Q: The target is the bacterial ribosomal protein S18 acetylase RimI: MEIDVRRFREEDLPAVHRLILRALREVNARDYPPARIEEMAAGLGPDTLRERARQGHSYVACLGGQPVGCGTVAPYWGSVRESILLTVFISPEAQGRGVGRAIVRALEGDGYFLRAQRVEVPASLTAWPFYQKMGYRFKGGAMQVDEGGCVRMEKFPPQGRGERE

The starting binder is: MVDLSKYELLESVKIKAVINAEKAAKAVEELARKHGKDADKEELKRQILEQVGSEIFLELGEYLVVIKNLGSFIKIEVYKRKKS

Co-folded model of the target and the binder:
């Protein structure tokens, strides 16, 4: 079965929102207490997802035409020099099938990624080992969990660097 | 590096927002006004864009405002410098 990664469209919103909630409650729940999971879910409602798609570039990974994963790359705070990966989730039934890699490869080919001198990802406790395998490093050189329960990881795209000094 | 031990936390709020300097600057402007401090939203936006990261520190006289990207939320903390 081939993974198709394409730009997010408004009609994807209900399916993407459902997959995010299922991923939080069925996958991320093994690494976070339930109260934290529900706080994360409350912060990722349809209006937030729509706004992220307006301010960045959102992608959907599909299997057989069905959305099974998503991800966003955006200017970090609106910066022209730094970008952020946000809202990267894979549905529970699509775990371990290369969907996450397909999404991140698509984000890494996006103009917001390629132009940046640094790209940050607030990786979940669940996801940080995956990002490490994808070539992301711990921000600050060591694994640390921040106040929001994220491990901040980063990558430095070559084309986004100015002068080498 | 800001030394928070010299500051007393006065207020902490969470907002549901994408990571956006314009919206964050507006929120900080409103919070600063609640504490009797006028702030220039465009100057705040400029400072946010100079400090891109998971934590942004905005000094406003005796106040310090810290903006934190928590993933699903932005948290804004307002501190006041301790009297010495």
């Amino acid at each position: 079965m081939e993974i198709d990664v394409r730009r997010f469209r408004e009609e994807d919103l209900p399916a993407v929102h459902r997959l995010i909630l299922r991923a939080l409650r069925e996958v991320n729940a093994r690494d976070y207490p339930p109260a934290r999971i529900e706080e994360m879910a409350a912060g990722l409602g349809p209006d937030t997802l729509r706004e992220r798609a307006r301010q960045g570039h959102s992608y959907v990974a599909c299997l057989g035409g069905q959305p099974v994963g998503c991800g966003t790359v955006a200017p970090y705070w609106g910066s022209v020099r730094e970008s952020i990966l946000l809202t990267v989730f894979i549905s529970p039934e699509a775990q371990g099938r290369g969907v996450g890699r397909a999404i991140v490869r698509a984000l890494e080919g996006d103009g917001y990624f390629l132009r940046a001198q640094r790209v940050e990802v607030p990786a979940s406790l669940t996801a940080w080992p995956f990002y490490q395998k994808m070539g992301y490093r711990f921000k600050g050189g060591a694994m640390q969990v921040d106040e929001g329960g994220c491990v901040r990881m980063e990558k430095f795209p070559p084309q986004g660097r100015g002068e080498r000094e | 590096m800001v030394d928070l031990s010299k500051y007393e936390l006065l207020e902490s709020v969470k907002i549901k927002a994408v990571i956006n300097a314009e919206k964050a600057a507006k929120a900080v402007e409103e919070l600063a006004r609640k504490h009797g401090k006028d702030a220039d939203k465009e100057e705040l936006k400029r400072q946010i864009l100079e400090q891109v990261g998971s934590e942004i520190f905005l000094e406003l006289g005796e106040y310090l405002v810290v903006i934190k990207n928590l993933g699903s939320f932005i948290k804004i903390e307002v501190y006041k410098r301790k009297k010495s």

A: Every structure and effect on binding discussed here is a computed estimate, presumably reasonable but not measured.

Q: What happens with N20H and K75V? Binder N20 grazes target Q55 and W77, while K75 forms a salt bridge with target E147.

A: The calculation strongly disfavors the pair and finds no reliable binding pose. Losing the salt bridge may contribute, but the two swaps cannot be judged separately.

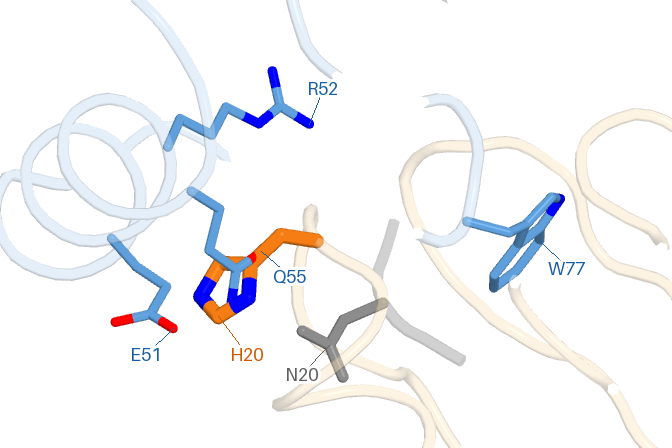
N20H is overlaid on the earlier pose, with the old side chain gray, the new one orange and target E51, R52, Q55 and W77 blue. The close-ups each come from a single predicted structure, whose polar contacts are dashed; the text follows the consensus of the predictions, so the two can differ.

Q: And N69D? The asparagine hydrogen-bonds to target Y76 and has a backbone hydrogen bond with target R152.

A: It is a predicted gain and becomes the current lead. Aspartate keeps both bonds, rests against Y76 and adds a salt bridge to R152. Adding a complementary charge with little change in shape probably outweighs two contacts lost elsewhere.

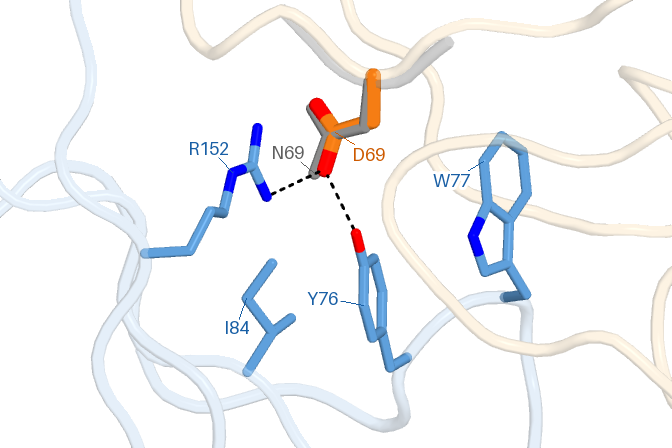
N69D is shown with target Y76, W77, I84 and R152.

Q: Binder V52 sits in a loop against target Y76, W77 and E82. How does V52M fare?

A: It is computed to be unfavorable. Methionine keeps those neighbors and reaches target S79, while binder S54 loses touch with target R152. The longer chain may nudge the loop out of place.

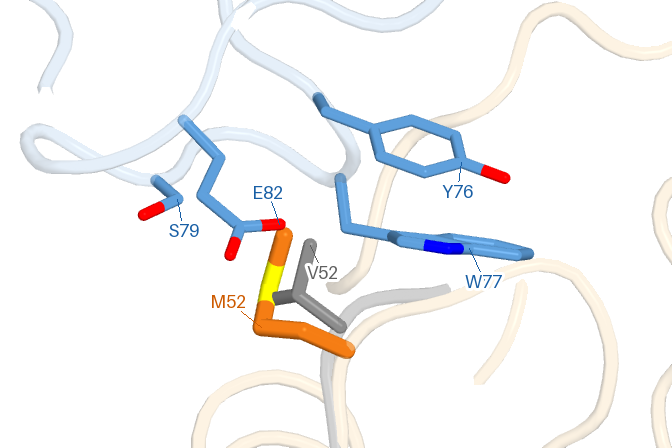
V52M is shown with target Y76, W77, S79 and E82.

Q: What about K68E with L70A? The lysine pairs with target E147, and the leucine lies against target E147 and G148.

A: The predicted loss is large, with no dependable pose. Glutamate would face a like charge and alanine would cover less surface, so either or both could be responsible.

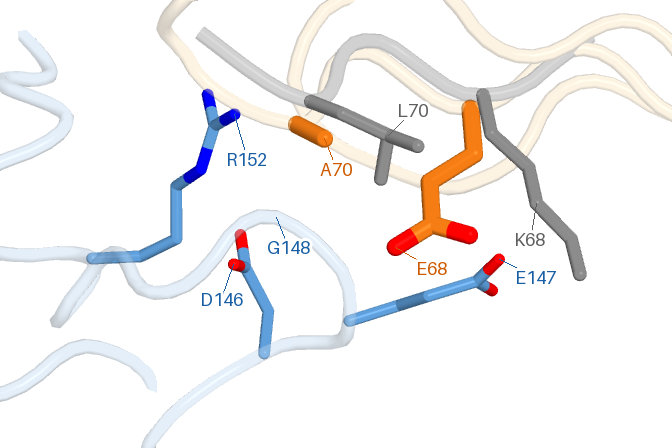
K68E and L70A are overlaid on the earlier pose near target D146, E147, G148 and R152.

Q: Binder F73, on the fourth strand, leans on target E39. What does F73L do?

A: It is predicted to be harmful. Leucine still touches E39, but binder G53 trades its backbone hydrogen bonds with target Y76 and W77 for one with K139. The broad ring may help seat the whole binder.

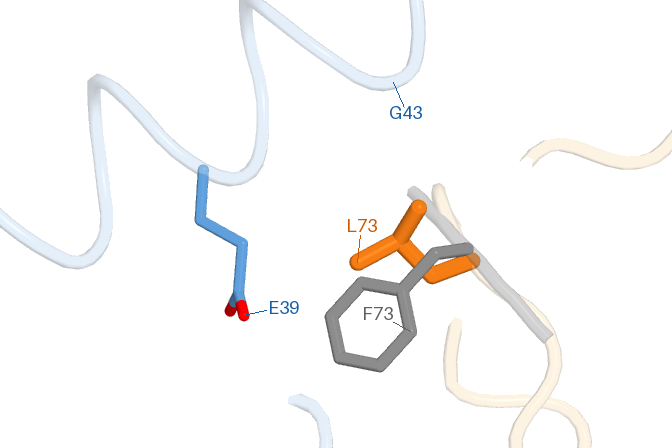
F73L is shown with target E39 and G43.

Q: What of K68M, at the lysine that bridges to target E147?

A: It is predicted to be harmless, without displacing the current lead. Methionine only brushes E147, so this salt bridge seems dispensable. Binder E77 also no longer sits close to E147, and less repulsion may compensate.

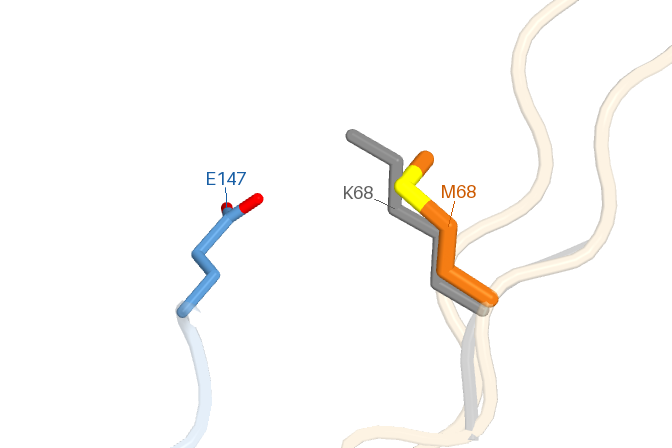
K68M is shown with target E147.

Q: How about F73S, replacing the ring that rests on target E39?

A: The calculation disfavors it heavily. Serine makes no lasting target contact, and G53 again loses its bonds to target Y76 and W77. Since serine does worse than leucine, nonpolar bulk seems to matter here.

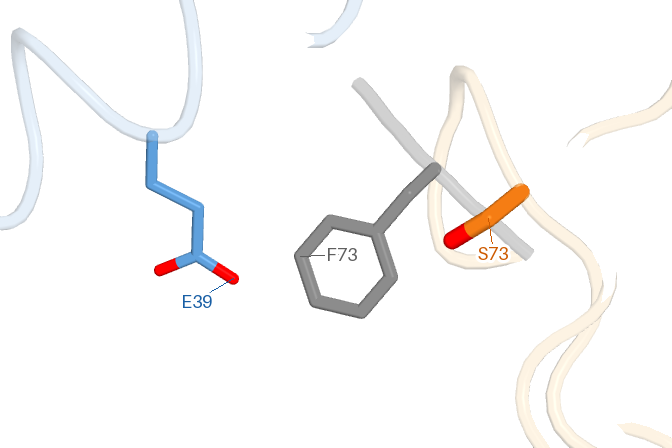
F73S is shown with target E39.

Q: And V52A, where valine touches target Y76, W77 and E82?

A: The computed outcome is neutral, so the current lead stays. Alanine retains only E82, while binder S54 gains a hydrogen bond to target K139. This position apparently accepts shrinking more readily than lengthening.

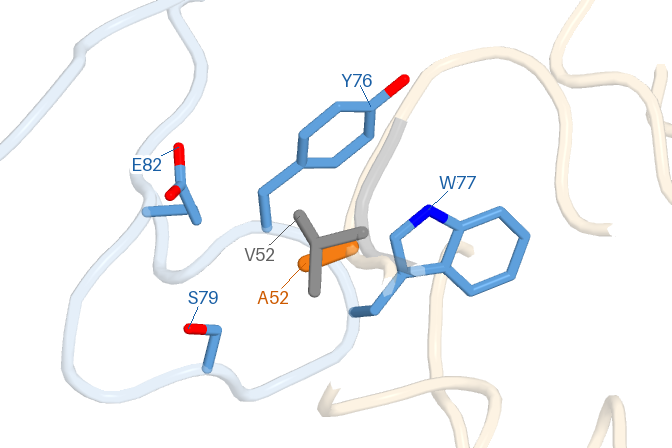
V52A is shown with target Y76, W77, S79 and E82.

Q: In the current lead, loop residue S72 touches target M40. What comes of S72R?

A: It is a predicted loss. Arginine contacts target M40 and G43 and forms a salt bridge with E39, but also approaches target R36. That repulsion, or crowding, may cost more than the bridge provides.

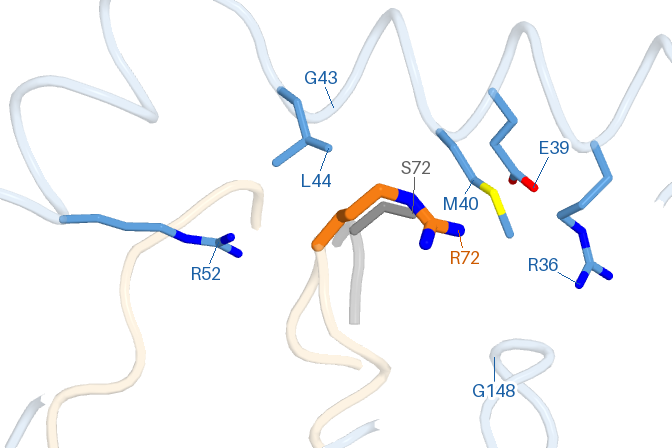
S72R is shown with target R36, E39, M40, G43, L44, R52 and G148.

Q: What if K68M comes with I74V? The lysine pairs with target E147, and the isoleucine presses on target W77.

A: Together they are predicted to be harmless but no better, and neither is kept. Methionine again skims E147, and valine still meets W77, suggesting that one carbon can be spared there.

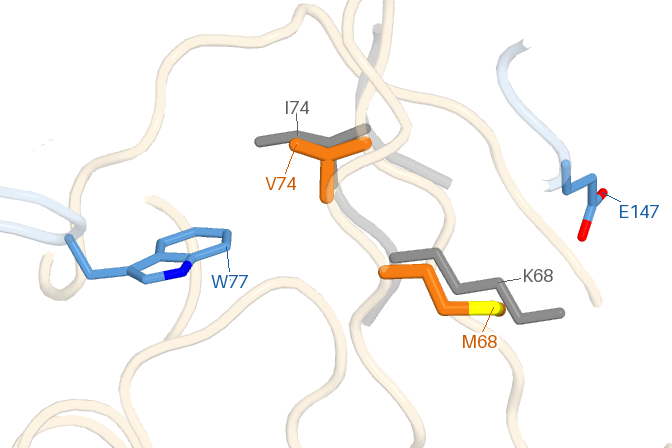
K68M and I74V are shown with target W77 and E147.

Q: Loop residue G71 has a backbone hydrogen bond with target R52. How does G71A turn out?

A: The calculation favors it, and it joins N69D in the current lead. Alanine keeps the bond and adds contact with target P122, while binder S54 regains a backbone hydrogen bond to target Y76. The methyl group probably fills a small gap and may stiffen the loop.

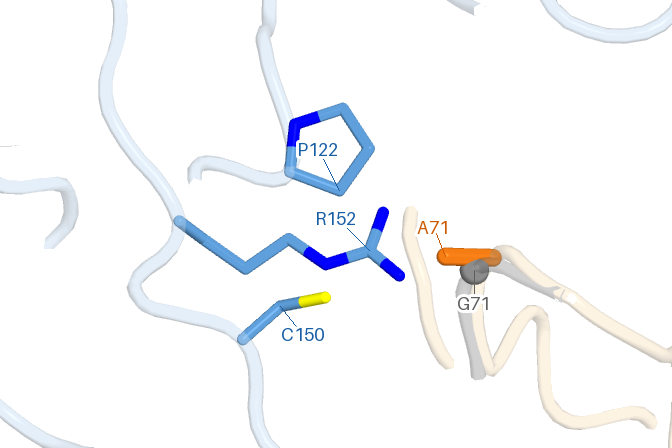
G71A is shown with target P122, C150 and R152.

Q: What about I56V with L70P? Binder I56 lies against target W77, and L70 against target E147 and G148.

A: The pair is computed to be very unfavorable. Valine hardly reaches W77, proline just grazes target G148, C150 and R152, and binder A17 loses its backbone bond to target R52. Looser packing or a loop distorted by proline could each explain it.

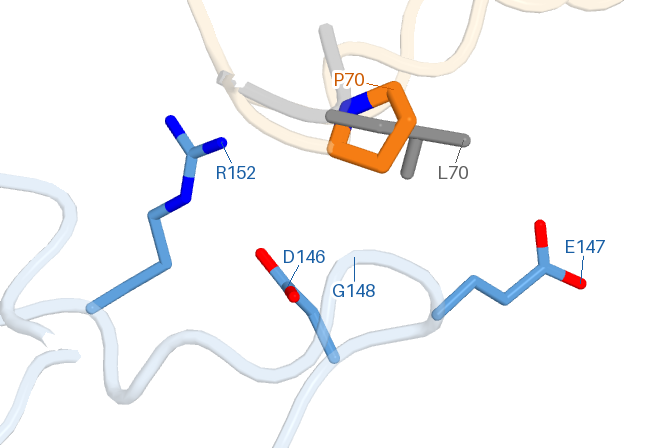
L70P is shown with target D146, E147, G148 and R152.

Q: Binder K14 forms a salt bridge with target E39, which F73 also touches. What do K14S and F73E do together?

A: They are predicted to be severely harmful, leaving no credible pose. The swaps remove a positive partner for E39 and put a negative charge in place of the ring. That fits the other losses at binder position 73, though the share due to K14S is unknown.

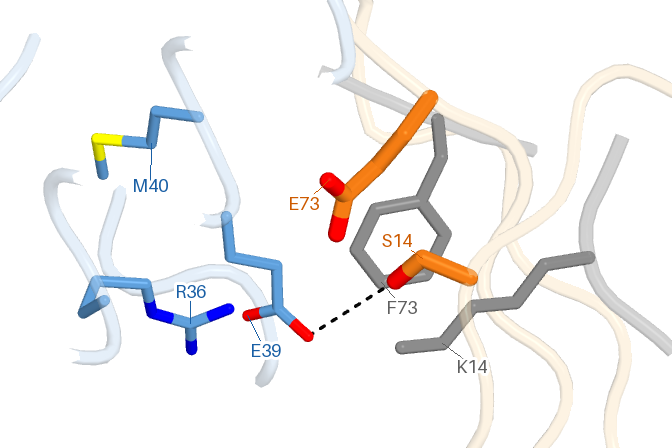
K14S and F73E are shown with target R36, E39 and M40.

Q: And V18I with I19L? In this binder loop, V18 touches target E51, and I19 touches target Y76, W77 and L86.

A: The pair is predicted to be helpful, and both enter the current lead. I18 additionally reaches target T48, while L19 adds target I84 and a backbone hydrogen bond with W77. A closer fit is the likely reason, though neither swap can take sole credit.

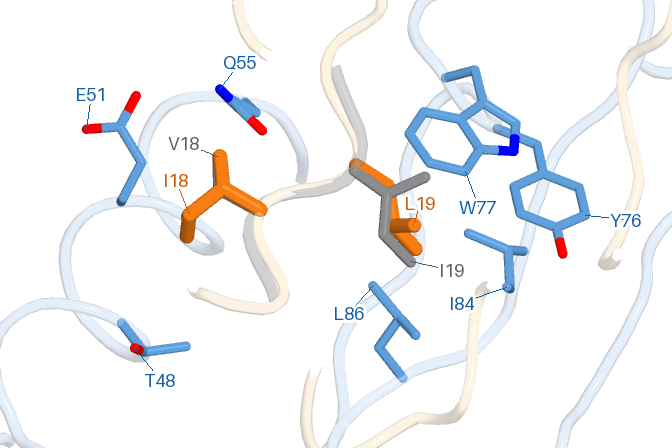
V18I and I19L are shown with target T48, E51, Q55, Y76, W77, I84 and L86.

Q: What does L19V do, given that leucine touches target Y76, W77, I84 and L86 and bonds to the W77 backbone?

A: The calculation is indifferent, and leucine stays. Valine gives up I84 and L86 but keeps the aromatic contacts and the backbone bond, so the extra reach appears optional.

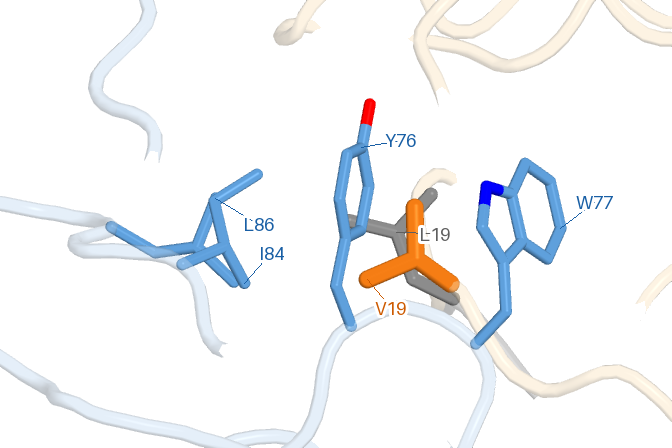
L19V is shown with target Y76, W77, I84 and L86.

Q: Binder S54 touches target R152 and has a backbone hydrogen bond with target Y76. How does S54Q fare?

A: It is computed to be neutral and is not kept. Glutamine holds no consistent contact, and G53 shifts its backbone bonding from target Y76 and W77 to K139. The contacts do not explain why this costs so little.

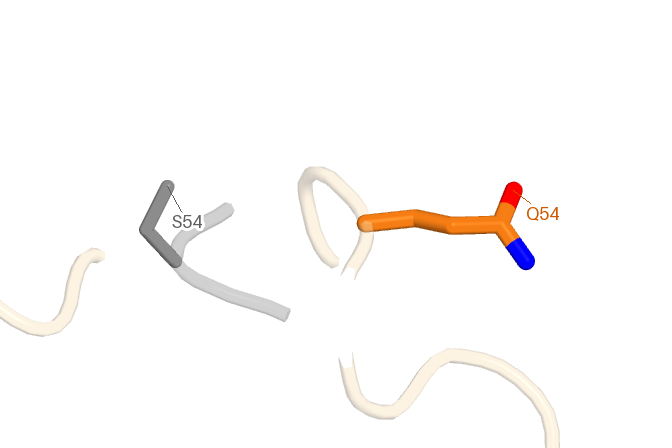
S54Q is shown with the old binder overlaid on the new pose and no target residue near enough to draw.

Q: Which design is best overall?

A: The one carrying V18I, I19L, N69D and G71A, which is strongly favored over the start and has a confidently predicted interface: MVDLSKYELLESVKIKAILNAEKAAKAVEELARKHGKDADKEELKRQILEQVGSEIFLELGEYLVVIKDLASFIKIEVYKRKKS

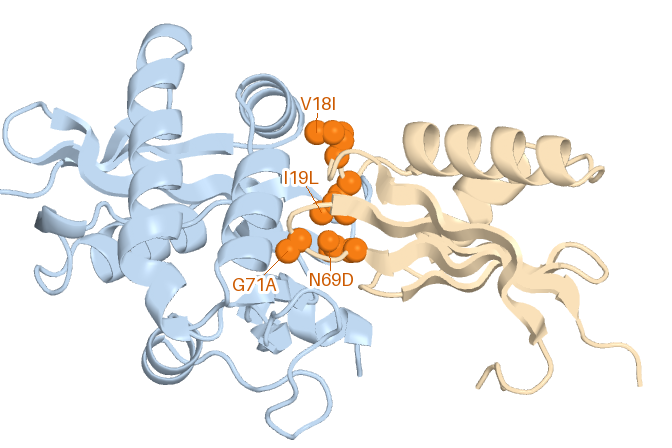
The final complex has the target pale blue, the binder pale orange and the changed side chains as orange spheres.

Q: What does this target want from a binder?

A: The predictions favor nonpolar side chains around target W77, supplied by binder L19, A24, I48, V52, I56, I67 and I74, along with backbone hydrogen bonds from L19 and A21. They favor aspartate at binder position 69 facing target R152, alanine at 71 against target P122, and phenylalanine at 73 against target E39. Isoleucine at 18, introduced together with L19, meets target T48 and E51.

Binder K14, L70 and K75 seem worth keeping, although each is changed only alongside another swap. Smaller nonpolar residues appear tolerated at binder positions 19, 52 and 74, as do methionine at 68 and glutamine at 54. The predictions argue against methionine at 52, arginine at 72, a smaller residue at 73 and, less certainly, proline at 70 or new acidic groups facing target E39 or E147.